# Mutational analysis of an antibody Fv designed against a VRR-NUC domain

The target was a VRR-NUC domain protein from Eubacteriales. Its site spanned two helices, rich in charged side chains, and the neighbouring strand and loop segments.

Target sequence: MLESTLEQAVRKYIKSLGGQAFKWVSPGETGVPDRICILPGGKVIFIELKRPGRKNGLSERQKKIARVLEALDCKVWCINSMEDLKARIENEI

Starting Fv: VH: QVQLQESGPGLVKPSETLSLTCSISGVSMSSHVWSWIRQSPGKGLEWIGYIDVDGVINYNPSLKSRLTISVDTSKNQFSLKITSVTAADTAVYYCASAETEYDHIFEYWGQGTPVTVSS VL: EIVLTQSPATLSVSPGGRASLSCRASQSIGDELSWYQQKPGQAPRLVIYGASSLATDISPRFSGSRSGTDFNLTISRMQSGDFAVYFCQQSDNGKSTFGQGTKLEIK

Predicted complex (target, then binder):
Amino acid sequence: MLESTLEQAVRKYIKSLGGQAFKWVSPGETGVPDRICILPGGKVIFIELKRPGRKNGLSERQKKIARVLEALDCKVWCINSMEDLKARIENEI
Amino acid sequence: QVQLQESGPGLVKPSETLSLTCSISGVSMSSHVWSWIRQSPGKGLEWIGYIDVDGVINYNPSLKSRLTISVDTSKNQFSLKITSVTAADTAVYYCASAETEYDHIFEYWGQGTPVTVSS
Amino acid sequence: EIVLTQSPATLSVSPGGRASLSCRASQSIGDELSWYQQKPGQAPRLVIYGASSLATDISPRFSGSRSGTDFNLTISRMQSGDFAVYFCQQSDNGKSTFGQGTKLEIK
Repeated sequence: MLESTLEQAVRKYIKSLGGQAFKWVSPGETGVPDRICILPGGKVIFIELKRPGRKNGLSERQKKIARVLEALDCKVWCINSMEDLKARIENEI
Repeated sequence: QVQLQESGPGLVKPSETLSLTCSISGVSMSSHVWSWIRQSPGKGLEWIGYIDVDGVINYNPSLKSRLTISVDTSKNQFSLKITSVTAADTAVYYCASAETEYDHIFEYWGQGTPVTVSS
Repeated sequence: EIVLTQSPATLSVSPGGRASLSCRASQSIGDELSWYQQKPGQAPRLVIYGASSLATDISPRFSGSRSGTDFNLTISRMQSGDFAVYFCQQSDNGKSTFGQGTKLEIK
């Protein structure tokens, strides 16, 4: 599947802040977040990209993994626009 | 029809442990995320924590050091313990739940049980 | 911690009128905001989720909206059963917080 316009914009924006947005692939564990974003200072943010036309935008397995990460006090964000991402990032930098 | 019901002592002495149980019917526990929420005149509604059937737990950070939430699927119950209680823990305690697709959106609530912390 | 600030604290509306309640988040939470109605002696009842989605069995006289970090609940053609306390709620990163409530009372 080709990288979506939103995925490209996220990667470019995170790079512009001095960070990296890595695609996360976890063999044997379904539903992991789409991206691991690392910002200067070692700040880690997991990003789920919302699927068009779905309520909440996440599958059941993605929600389960998000709960596991949230219980470990990680930041997991569900994003459907660059405006939303930028607004959230401003609170972290 | 999903039903939640809180039970436990309504009066707890300071420094002791508050212990509550929520009994569930009309749904499999695996299809919901189970939460405790309390309400007091001083703080309004305050989320305490959640648990799912796999034992994934998330606590309100301000209370975390005193909290234990657990689940017993064989009894269709989940429970709350708060240690070292003070008058600030006086509240109406609710159990609530969300379907796993809509976790953190509390569609189902118990009727609430008042708990007073007093000598 | 994400703080939700509701305004006004109390709103007086005549039966048949329109109410508009505000909830402001201290930081961006996207559309992850819900509204609950609570009548005396009862548990809260979900009325709106996802900022604007109507909960099961809730009258379409209720509507929700979002502008940035500002959220509104609007109730049209107020009925006797709508006079209650209303709370907003968010759950960013799985840690819910609630607003302090707006009491909607008969003018």

Binding was never measured; all structures and outcomes here came from computational prediction. Residues labelled HC (heavy chain) or LC (light chain) belong to the antibody, and all others to the target. Numbering is sequential along each chain.

In the starting model, the HC loops gathered around the helix bearing Lys64 and Arg67, while the LC reached the strand at Val76 and the helix bearing Asp84 and Arg88. Each variant was built from and compared with the incumbent, the best design up to that point.

## 1. LC N93S and LC G94S

The CDR-L3 mutations LC N93S and LC G94S ranked far worse than the starting design. LC Asn93 had rested against Lys75 and hydrogen-bonded to the Val76 backbone, while LC Gly94 only grazed Glu70. The variant could not be placed reliably. A shorter side chain might miss the strand, and replacing glycine might strain the loop.

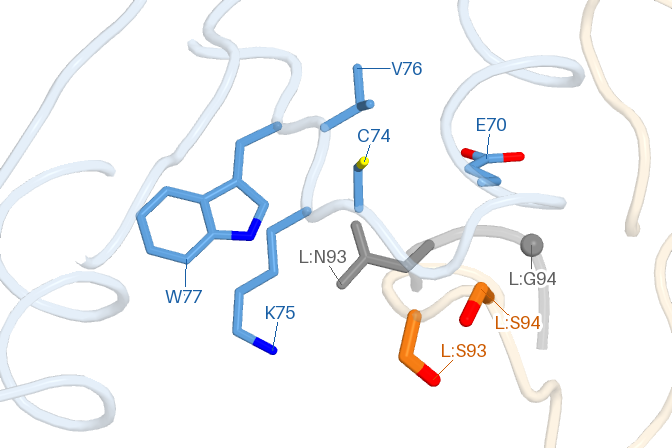
LC N93S and G94S overlaid on the incumbent's pose near Glu70, Lys75 and Val76, with old side chains gray, new ones orange and target residues blue. In every panel, a dashed line is a polar contact in that particular model; the description keeps to bonds found in a majority of the models.

## 2. HC Y50D and LC D92F

Combining HC Y50D with LC D92F was predicted to be very harmful. The pair removed the CDR-H2 ring that lay against Arg67 and the CDR-L3 carboxylate that formed a salt bridge with Arg88. No dependable pose emerged, and either loss could have been responsible.

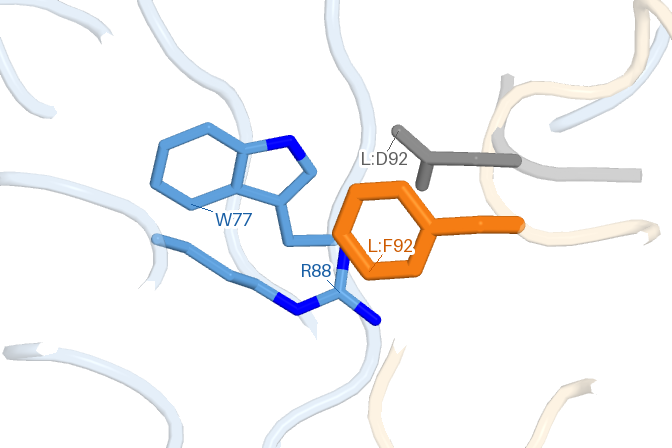
LC D92F superimposed on the incumbent's pose beside Trp77 and Arg88.

## 3. HC T100V and LC N93I

With HC T100V and LC N93I, the design ranked much lower. HC Thr100, in CDR-H3, had hydrogen-bonded to Glu60, and LC Asn93 to the Val76 backbone. Neither aliphatic replacement could supply such a bond, although the model was too uncertain to show what they did instead.

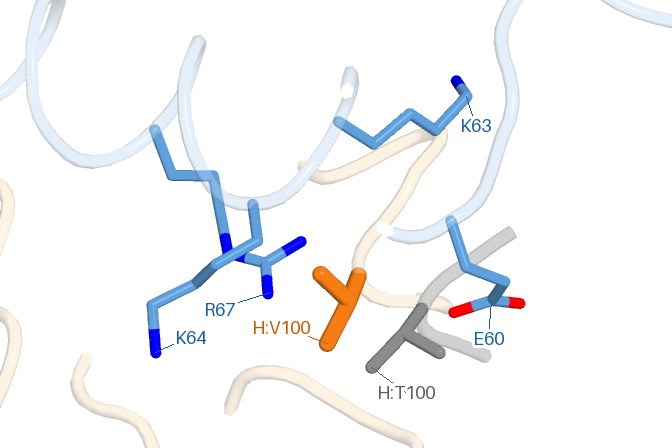
HC T100V overlaid on the incumbent's pose among Glu60, Lys63, Lys64 and Arg67.

## 4. HC Y102Q and LC S28L

HC Y102Q together with LC S28L was predicted to destabilize the complex. HC Tyr102 in CDR-H3 had leaned on Lys55, while LC Ser28 in CDR-L1 had hydrogen-bonded to Asp84 and touched Ala87 and Arg88. The new pose was unresolved. Glutamine offered less nonpolar surface and leucine no hydroxyl, and either might have mattered.

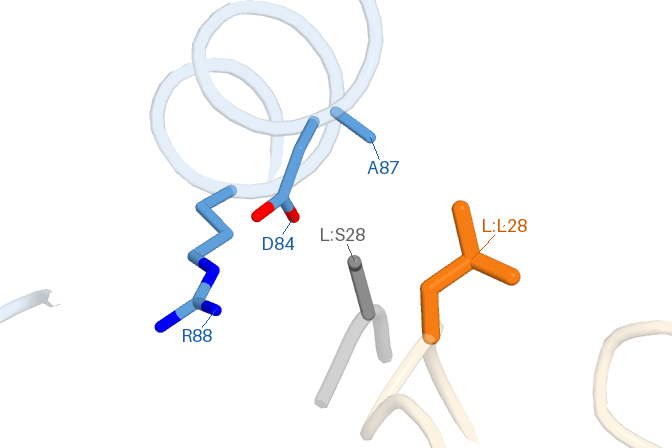
LC S28L beside Asp84, Ala87 and Arg88.

## 5. HC Y50K and HC D52N

The CDR-H2 pair HC Y50K and HC D52N ranked worse. HC Tyr50 had contacted Arg67, and HC Asp52 had formed salt bridges with Lys64 and Arg67. Adding a positive charge while removing a negative one probably suited this basic patch poorly, though no trustworthy pose was available to confirm it.

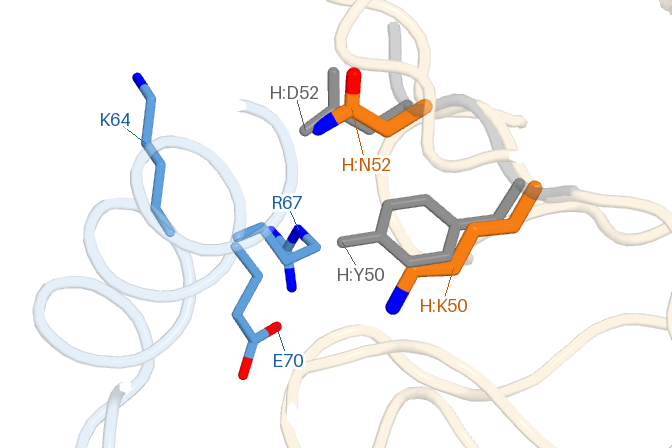
HC Y50K and D52N near Lys64, Arg67 and Glu70.

## 6. HC T100I

On its own, HC T100I was predicted to be harmful. Isoleucine kept the branched shape of threonine but lacked the hydroxyl that had bonded to Glu60. In this background the loss apparently went uncompensated, and the antibody's placement became uncertain.

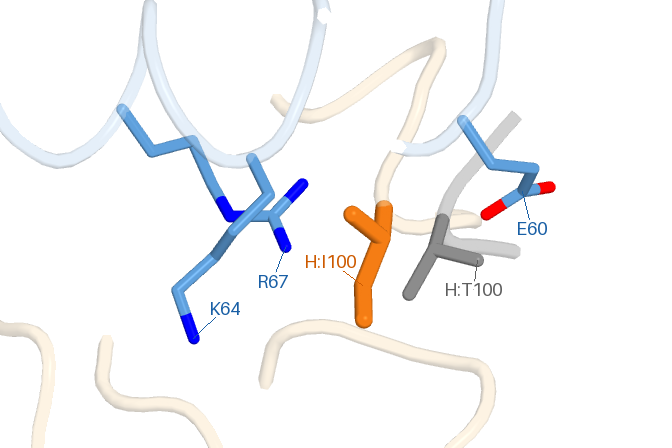
HC T100I superimposed on the incumbent's pose near Glu60, Lys64 and Arg67.

## 7. HC V56T and LC D31E

The variant carrying HC V56T and LC D31E ranked lower. HC Val56, in CDR-H2, had sat against Arg67 and Val68, whereas LC Asp31, in CDR-L1, had no consistent partner. A hydroxyl beside Val68 might have been unfavorable, but the model gave no firm pose and the mutations were not separated.

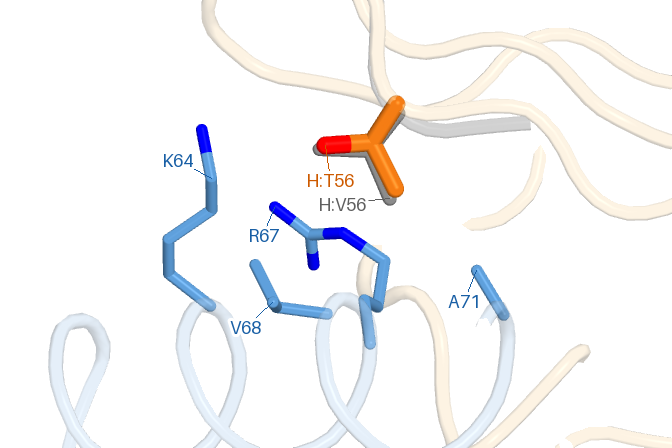
HC V56T overlaid on the incumbent's pose near Arg67, Val68 and Ala71.

## 8. LC S28N

LC S28N was predicted to stabilize the complex, and became the incumbent. Where serine had hydrogen-bonded only to Asp84, asparagine bonded to both Asp84 and Arg88 and stayed against Ala87. An amide can donate and accept hydrogen bonds, which plausibly suited these oppositely charged neighbours.

Elsewhere, framework LC Arg66 gained a salt bridge with Asp84, and LC Asn93 a bond to the Cys74 backbone. HC Asp54 lost its packing against Lys64, as did LC Gln27 against Asn91.

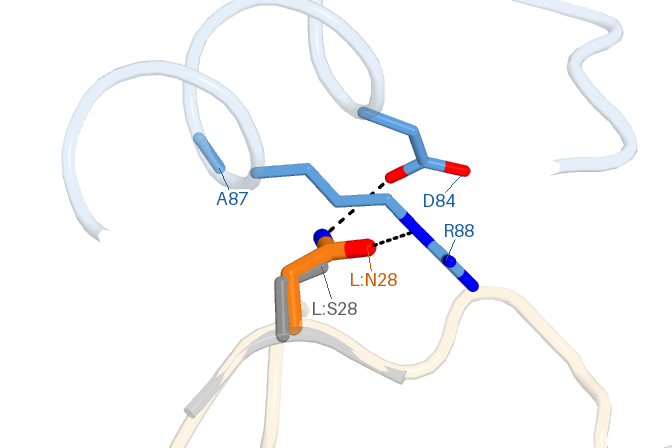
LC S28N beside Asp84, Ala87 and Arg88.

## 9. LC N28S and LC N93D

Reverting with LC N28S while adding LC N93D ranked far worse. The reversion gave up the amide linking Asp84 and Arg88. Aspartate at LC 93 resembled asparagine in shape but could not donate hydrogen bonds, which may have cost the contacts with the Cys74 and Val76 backbone. The prediction did not settle on a pose.

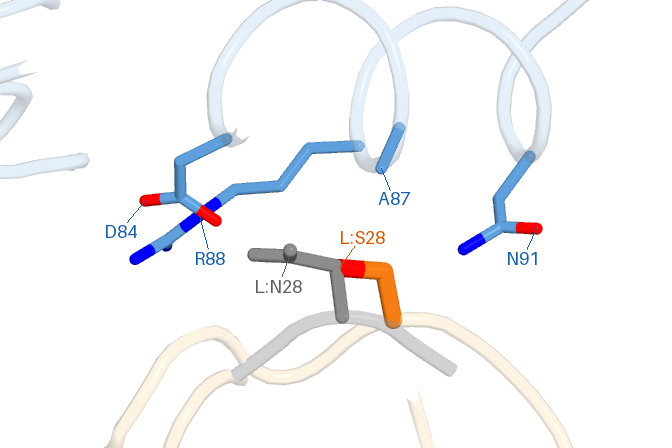
LC N28S near Asp84, Ala87, Arg88 and Asn91.

## 10. HC Y50Q

The single mutation HC Y50Q ranked lower. Glutamine only brushed Arg67, where tyrosine had lain against it. HC Val56 also lost contact with Arg67, the salt bridge from HC Asp103 to Lys63 disappeared, and LC Asn28 no longer hydrogen-bonded to Asp84. Aromatic rings pair well with arginine, and this one seemed to support the wider interface.

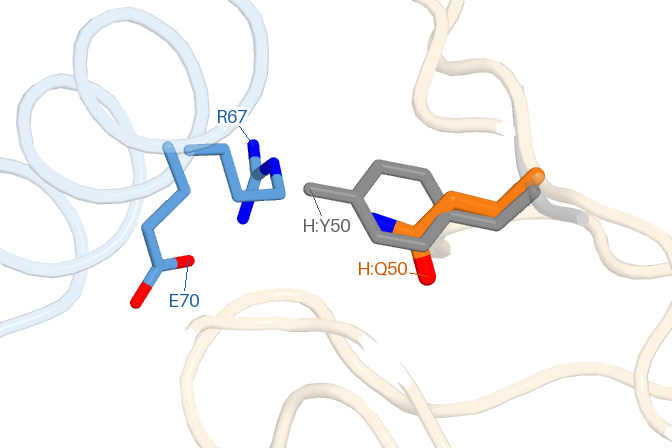
HC Y50Q near Arg67 and Glu70.

## 11. HC V56P

HC V56P was predicted to be strongly harmful. Valine had covered Arg67 and Val68, but the proline variant had no reliable placement. Proline restricts the backbone and might have disturbed CDR-H2 in this background, although the contacts did not establish a cause.

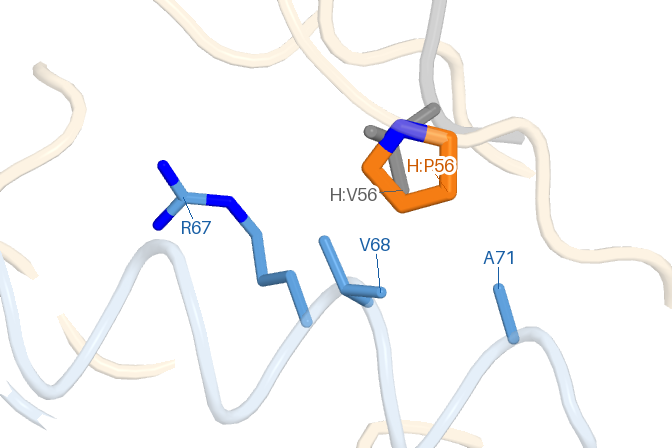
HC V56P beside Arg67, Val68 and Ala71.

## 12. LC Y49Q

The framework mutation LC Y49Q ranked worse. Tyrosine had made only glancing contact with Lys55, and glutamine had no persistent partner. HC Asp103 lost its packing against Arg67 and LC Asn28 withdrew from Asp84, while LC Gln27 regained Asn91. These distant shifts suggested that the ring helped position the binding loops.

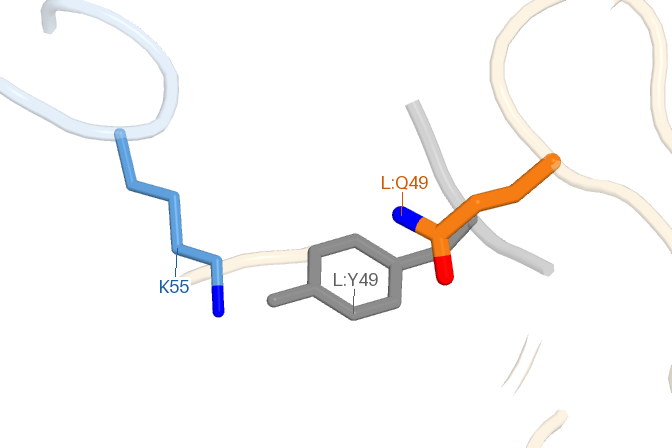
LC Y49Q near Lys55.

## 13. HC V56P and HC Y102M

HC V56P combined with HC Y102M ranked higher, and both were carried forward. Proline kept valine's contacts with Arg67 and Val68 and added Ala71, while methionine took over from tyrosine against Lys55. HC Tyr50 gained a hydrogen bond to Glu70, and HC His104 came to rest on Arg67. Against this, HC Asp54 lost its salt bridge with Lys64, and HC Asp103 approached the like-charged Glu70.

Proline alone had ranked far worse on the same incumbent, so methionine made the difference in its presence. Its flexibility may have let the loops settle, but it was never tested without proline.

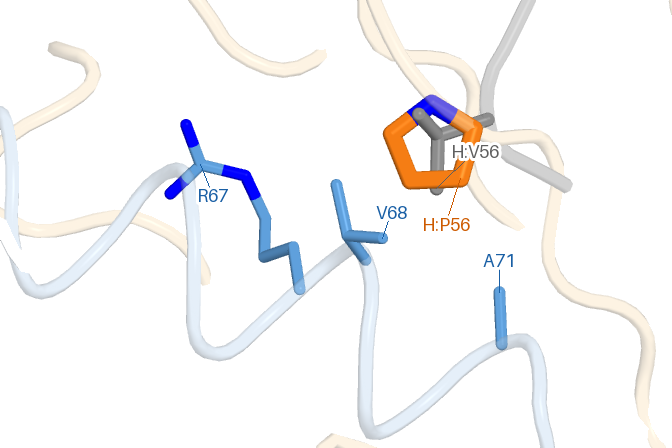
HC V56P with Arg67, Val68 and Ala71.

## 14. HC H104L and LC N28S

Pairing HC H104L with LC N28S was predicted to destabilize the complex greatly. HC His104, in CDR-H3, had touched Arg67 and hydrogen-bonded to Glu70, and LC Asn28 had linked Asp84 and Arg88. The resulting pose was indeterminate. Serine had already ranked below asparagine at LC 28, so the decline could not be assigned to leucine.

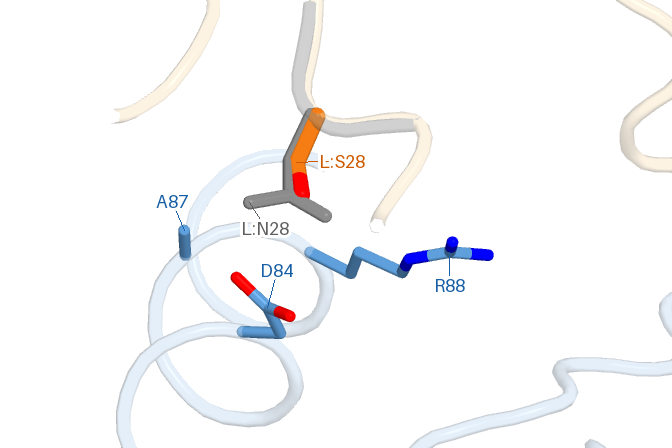
LC N28S overlaid on the incumbent's pose near Asp84, Ala87 and Arg88.

## 15. HC T100I and HC H104L

HC T100I with HC H104L was predicted to be helpful, and the pair was retained. Isoleucine gave up the hydrogen bond to Glu60 but still packed against it, reached Lys64, and kept the backbone bond to Arg67. Leucine, unlike histidine, made no lasting target contact. HC Glu101 gained contact with Lys55, and the LC Gly94 backbone bonded to Glu70. The hydrogen bond from HC Tyr50 to Glu70 and the salt bridge from LC Lys95 to Asp73 were lost.

Isoleucine had been unfavorable in the starting design, so its nonpolar packing apparently paid off only with altered neighbours. Neither mutation could be credited alone.

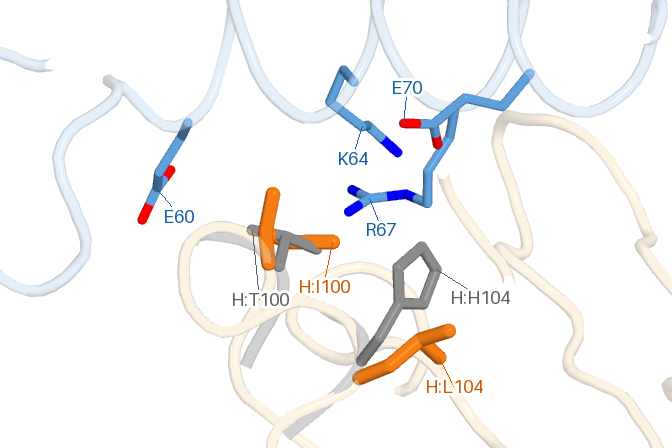
HC T100I and H104L near Glu60, Lys64, Arg67 and Glu70.

## The final design and the preferences of the site

Variant 15 was the best design, carrying LC S28N and HC V56P, T100I, Y102M and H104L. It ranked far better than the start, and its interface was predicted with moderate confidence.

Final Fv: VH: QVQLQESGPGLVKPSETLSLTCSISGVSMSSHVWSWIRQSPGKGLEWIGYIDVDGPINYNPSLKSRLTISVDTSKNQFSLKITSVTAADTAVYYCASAEIEMDLIFEYWGQGTPVTVSS VL: EIVLTQSPATLSVSPGGRASLSCRASQNIGDELSWYQQKPGQAPRLVIYGASSLATDISPRFSGSRSGTDFNLTISRMQSGDFAVYFCQQSDNGKSTFGQGTKLEIK

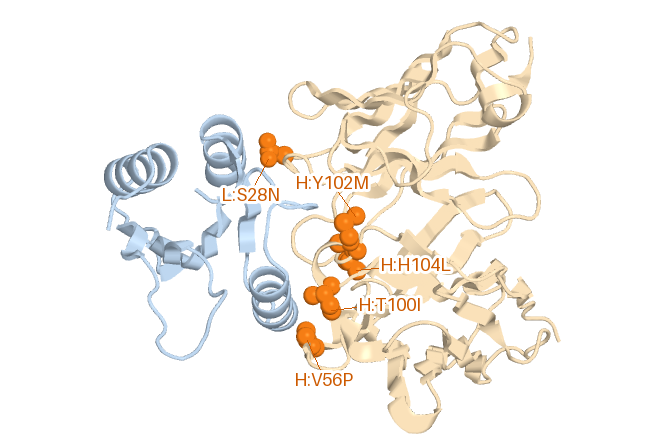
The final complex, with the target pale blue, the antibody pale orange and side chains differing from the start shown as orange spheres.

The predictions favored enclosing Arg67 with an aromatic ring at HC 50, nonpolar contact from HC Val33, and carboxylates at HC 52 and HC 103, which also paired with Lys64 and Lys63, respectively. Further acids met the basic rim: HC Glu99 and Glu107 at Lys55, LC Glu32 at Lys50, and LC Asp92 at Arg88. None of these acids was mutated singly.

On the LC, the clearest preference was for asparagine at 28, between Asp84 and Arg88. Asparagine at LC 93 bound the backbone of Cys74 and Val76, and every variant replacing it ranked far worse, though always with a second mutation. Nonpolar residues at HC 56, 100 and 102 covered Val68, Ala71 and nearby charged side chains, but were favored in combination: HC V56P and HC T100I each ranked worse alone.

The predictions argued against replacing HC Tyr50 or LC Tyr49 with glutamine and, less directly, against adding positive charge near Arg67 or removing the hydrogen-bond donors at LC 28 and LC 93.